A binder to this site on a PBP domain-containing protein from Alteromonadaceae faces a chemically mixed surface. Across its loops and a stretch of helix, aromatic and aliphatic side chains lie among polar and charged ones, so nonpolar surface must be covered without leaving buried polar groups unpaired. All structures and changes in binding described here come from computational prediction, and none is a laboratory measurement.

Target sequence: MSRALFLVLFTLVCCPVRATDTVINILANETVNTEALSPAQVRLIFAGRTQFWPNGERVKVFVLPASNPTHTDFCRSVLQIYPYQLERIWQRITYSGQGDAPVIVTSVEDMVAKVAATPGSIGYVNFNGTPPEGTYLLQIGERE

Starting nanobody sequence: EVQLVESGGGLVQAGGSLRLSCVASGINIGSIDLAWYRQPPGNERDWVATIWGDLLYYADSVKGRFTVSRDNAKNTLYLQMNSLEPEDTATYYCWDLNNDIWGQGTLVTVSS

Residues are numbered sequentially along each chain, not by an antibody scheme. Substitutions always refer to the binder, and each mutant is made from and compared with the incumbent, the best design up to that point.

In the starting model, the binder's CDR2 residue W52 lies against target L37, Q41, I45, T50, W53 and P54, and hydrogen-bonds to the backbone of target F52. The ring of target F52 is met by W95, L97 and D100 of CDR3. Binder Y37, W47 and T50 form hydrogen bonds to the target backbone at P54 or N55.

With W52V/Y57F/L97M, computed binding goes down. No reliable pose is obtained, so only the former contacts can guide interpretation. Valine is probably too small to cover the patch under binder W52, and it lacks the indole NH. Phenylalanine removes the hydroxyl from Y57, a CDR2 residue resting on target T34 and P54, while methionine puts a more flexible chain against target F52. The three effects cannot be separated, and the starting design is retained.

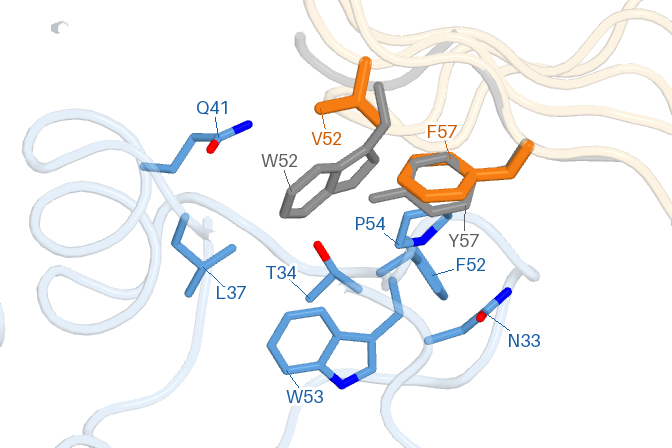
W52V and Y57F laid onto the earlier pose near target T34, L37, Q41, F52, W53 and P54, with old side chains gray, new ones orange and target residues blue. Dashes in these pictures mark polar contacts in a single prediction; a bond that most other predictions lack is treated as absent in the text.

The mutant L55K/N99S raises computed binding and becomes the incumbent. In CDR2, L55 only grazes target A36, whereas K55 forms a salt bridge with target E35 and a hydrogen bond to the A36 backbone. A long cationic side chain seems well suited to this acidic, polar edge. Position 99 in CDR3 has no persistent contact before or after, which makes lysine the likelier contributor, although it is not tested alone.

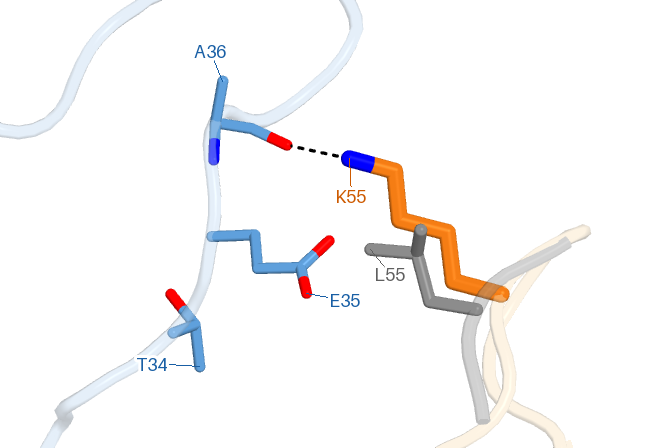
L55K beside target T34, E35 and A36.

W95E sends computed binding sharply down. The tryptophan in CDR3 lies against target F52 and G56, and the mutant cannot be placed on the target with confidence. Glutamate presumably gives up aromatic packing while bringing a charge, costly to desolvate, next to a nonpolar ring.

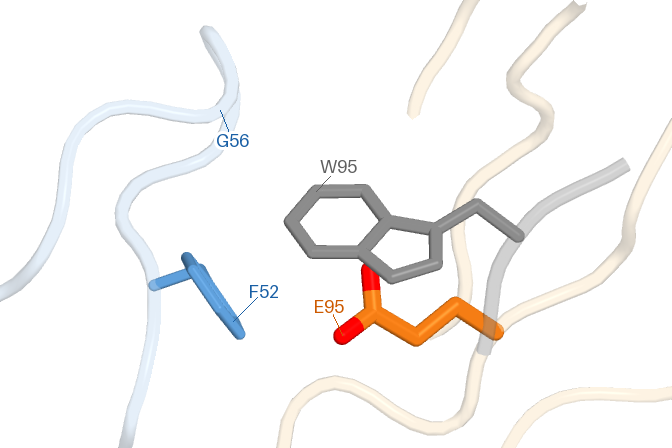
W95E with target F52 and G56.

For D33N/G53D/D54G, computed binding goes up, and all three substitutions are carried forward. G53 in CDR2 has only a marginal contact with target Q41, but D53 packs against that residue and hydrogen-bonds to both the side chain and the backbone of target S38. A short carboxylate is a natural acceptor for a serine hydroxyl and a nearby backbone NH. In CDR1, N33 comes just within reach of target Q41 and T50, where D33 has no lasting contact. Position 54 stays off the target, and binder K55 gains packing against target E35. The bonds to S38 offer the clearest explanation, but the gain belongs to the set.

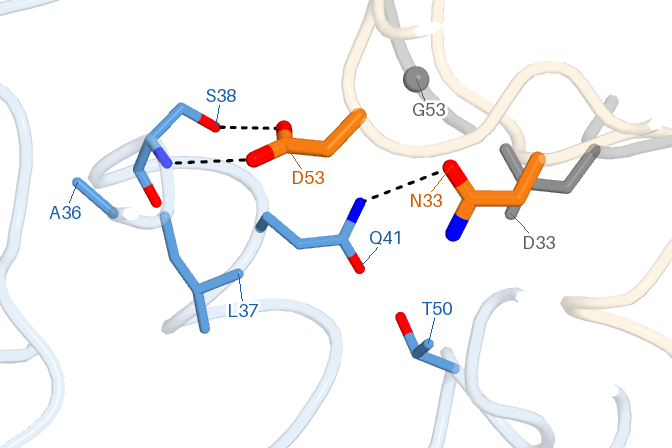
G53D and D33N near target A36, L37, S38, Q41 and T50.

W52Y produces a large fall in computed binding, and the pose becomes uncertain. In the incumbent, the indole spans target L37, Q41, T50, W53 and P54 while bonding to the F52 backbone. Tyrosine has a smaller ring system and holds its donor in a different place, so aromatic character alone appears insufficient here.

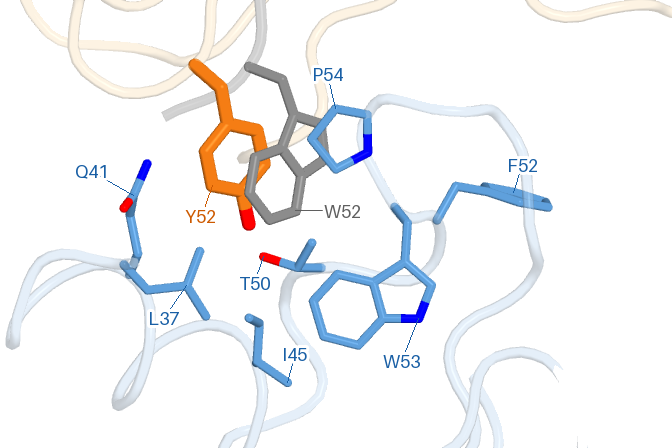
W52Y among target L37, Q41, I45, T50, F52, W53 and P54.

Computed binding drops steeply with L97F. Leucine packs against target F52, but the phenylalanine mutant yields no dependable pose. Although two aromatic rings can pair well, this space may fit the branched shape of leucine better than a larger, flat side chain.

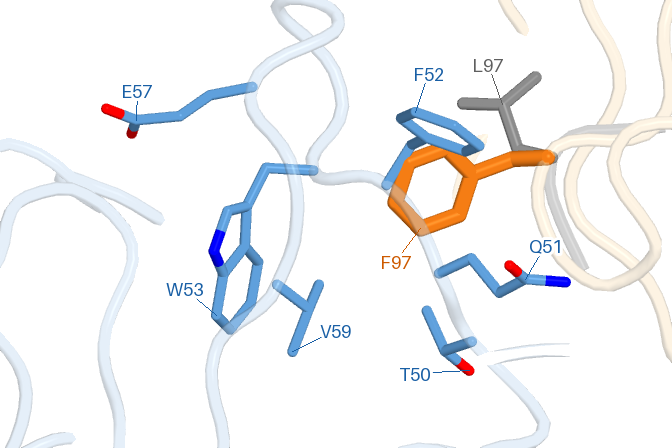
L97F laid onto the earlier pose, near target T50, Q51, F52 and W53.

T50Y/S99R takes computed binding far down. Binder T50, in CDR2, sits against target P54, while S99 has no consistent contact. Tyrosine could crowd the proline, or arginine could disturb CDR3 near a site that already carries arginines. Without a trustworthy pose or single mutants, neither explanation is established.

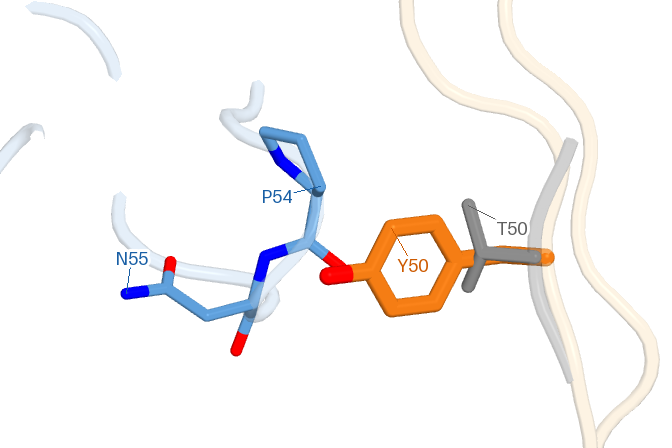
T50Y superimposed on the earlier pose, with target P54 and N55.

Under D53E/L97A/N98M, computed binding falls markedly and the binder's placement is unresolved. Glutamate extends the carboxylate that bonds to target S38, and alanine removes most of the side chain meeting target F52. N98 in CDR3 bonds to target Q51 through its own backbone, which methionine could in principle still do. Any of the three may contribute.

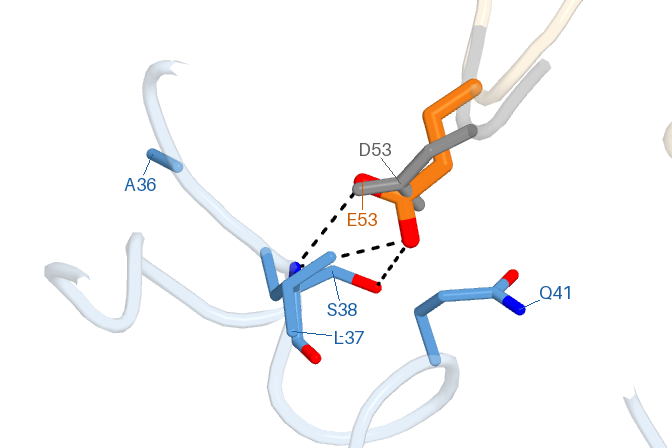
D53E near target A36, L37, S38 and Q41.

W95N lowers computed binding. The packing of tryptophan against target F52 is lost, and asparagine makes no stable contact in its place. Since this neutral residue also fares poorly, charge is unlikely to be the whole explanation for W95E. Both results point to a need for broad nonpolar surface.

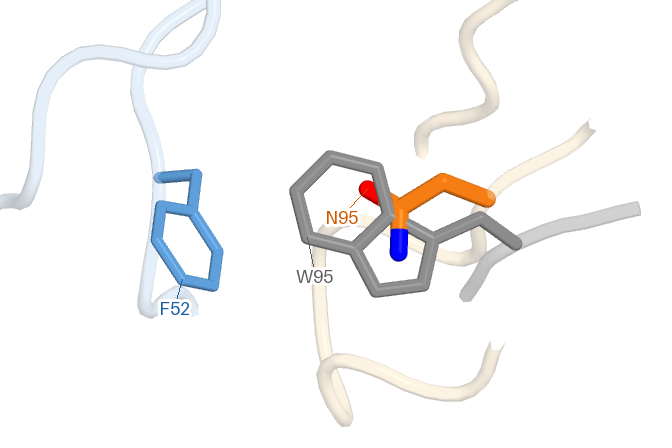
W95N beside target F52.

With W52A/L97V/N98Y, computed binding goes down by a wide margin, and no credible pose emerges. Alanine removes the indole from its extensive patch, valine shortens the reach toward target F52, and tyrosine adds bulk where the binder backbone meets target Q51. Loss of W52 is a plausible cause in view of W52Y, but is not isolated here.

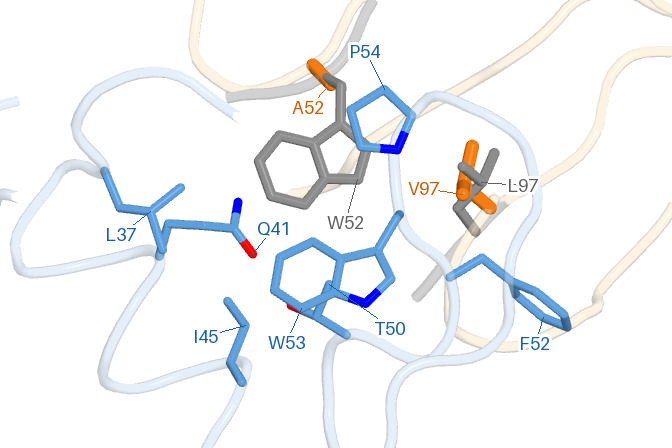
W52A and L97V laid onto the earlier pose, with target L37, Q41, I45, T50, F52, W53 and P54.

N33Y/Y57Q also brings a large decrease in computed binding and leaves the pose undefined. Tyrosine may be too bulky where binder N33 lightly meets target Q41 and T50. Glutamine, meanwhile, removes the ring that Y57 sets against target P54, and proline generally packs well on aromatic faces. Their individual shares are unknown.

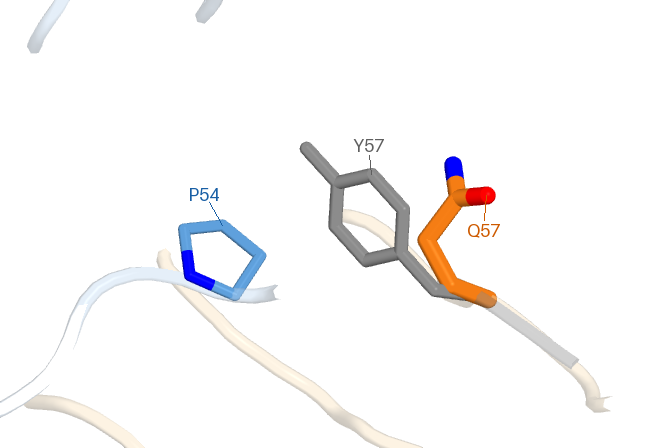
Y57Q placed on the earlier pose, next to target P54.

Computed binding goes sharply down with N33G, again without a reliable pose. The faint contacts of asparagine with target Q41 and T50 do not readily explain so large an effect. Its side chain may support the neighboring binder loops, or glycine may make CDR1 too flexible.

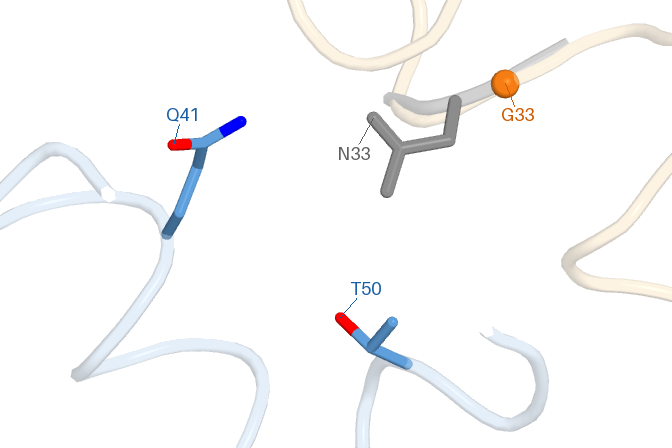
N33G near target Q41 and T50.

S31L increases computed binding and is carried forward. Serine at this CDR1 position has no regular contact, whereas leucine just reaches target L44 on the helix. Pairing these aliphatic side chains may extend the nonpolar interface, although the contact is tenuous and binder K55 loses its packing against target E35.

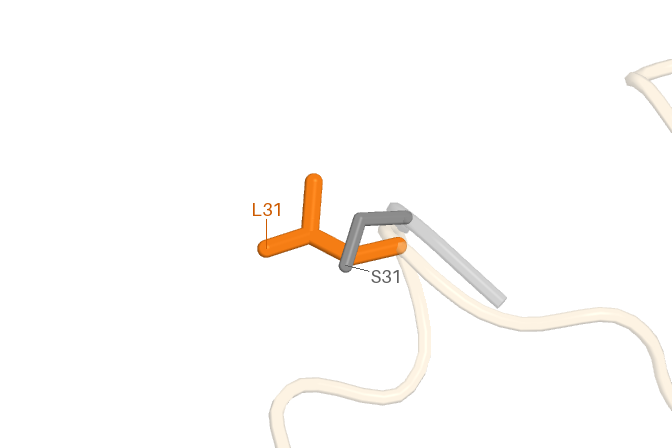
S31L, with no target residue close enough to be drawn.

L97K drives computed binding far down, and the mutant has no well-defined pose. In the incumbent, L97 packs against target F52 and forms a main-chain hydrogen bond with the backbone of target Q51. Lysine probably loses the compact fit and introduces a charge that is hard to accommodate. Together with L97F, this suggests that both shape and nonpolar character matter.

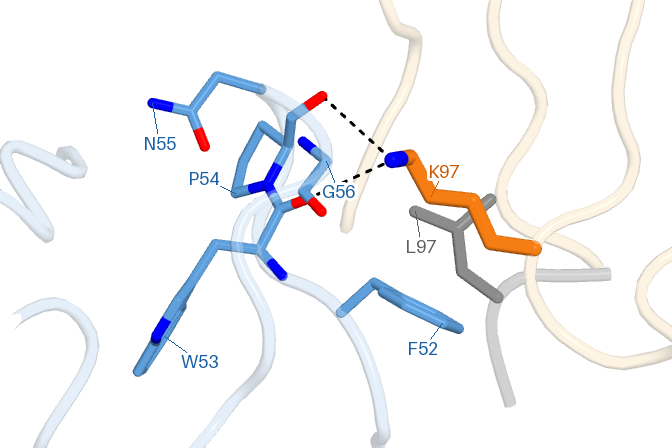
L97K near target F52, W53, P54, N55 and G56.

With I29F, computed binding goes up substantially, and the substitution is kept. Neither side chain at this CDR1 position makes sustained contact with the target, so the effect appears indirect. Binder L31 now packs against target L44. Binder N98 gains packing and a hydrogen bond with target T50, while losing its bond to the target R49 backbone and changing how it engages target Q51. Phenylalanine may settle CDR1 and adjacent CDR3 into a more complementary shape.

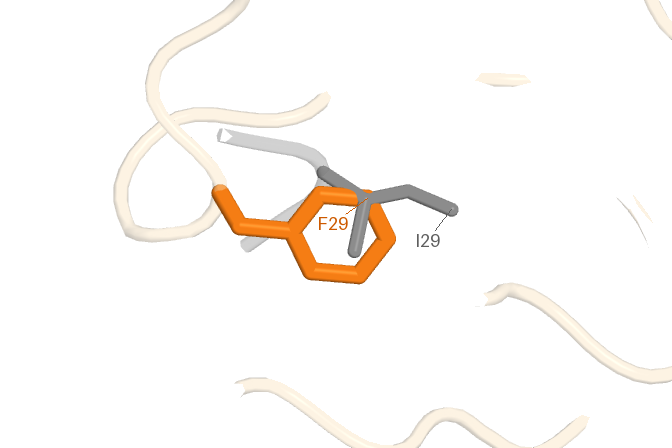
I29F, with no target residue near enough to be shown.

The best design overall is this last mutant, which carries I29F/S31L/D33N/G53D/D54G/L55K/N99S. Its computed binding is far above that of the start, and its interface is predicted with confidence.

Final nanobody sequence: EVQLVESGGGLVQAGGSLRLSCVASGINFGLINLAWYRQPPGNERDWVATIWDGKLYYADSVKGRFTVSRDNAKNTLYLQMNSLEPEDTATYYCWDLNSDIWGQGTLVTVSS

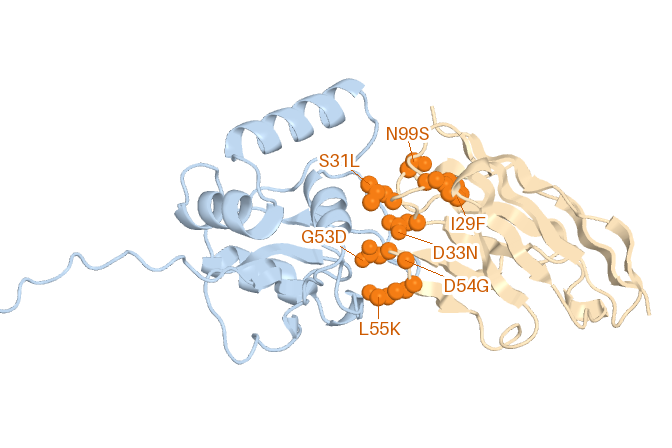
The whole final complex, with the target pale blue, the binder pale orange and side chains that differ from the start as orange spheres.

The predictions favor a nonpolar center built around target F52 to P54. Binder W52 supplies a broad indole with a backbone hydrogen bond, W95 and L97 provide a large aromatic and a branched aliphatic partner for target F52, and Y57 rests on target P54.

Around this center, the models favor well-placed polar groups. In the final complex, binder D53 bonds to target S38, binder N33 to target Q41 and binder K55 to the target A36 backbone, though its salt bridge with target E35 does not persist. The CDR3 backbone from 97 to 99 bonds with target Q51 and F52, binder N98 engages target T50, and binder D100 forms a salt bridge with target R58. In CDR1, leucine is favored at 31 to reach target L44, and phenylalanine at 29, probably as structural support.

The predictions argue most clearly against tyrosine at binder position 52, small polar or acidic residues at 95, phenylalanine or lysine at 97, and glycine at 33. Bulk at 33, 50 or 98, a longer acid at 53 and loss of the ring at 57 also merit caution, although each is tested only in combination.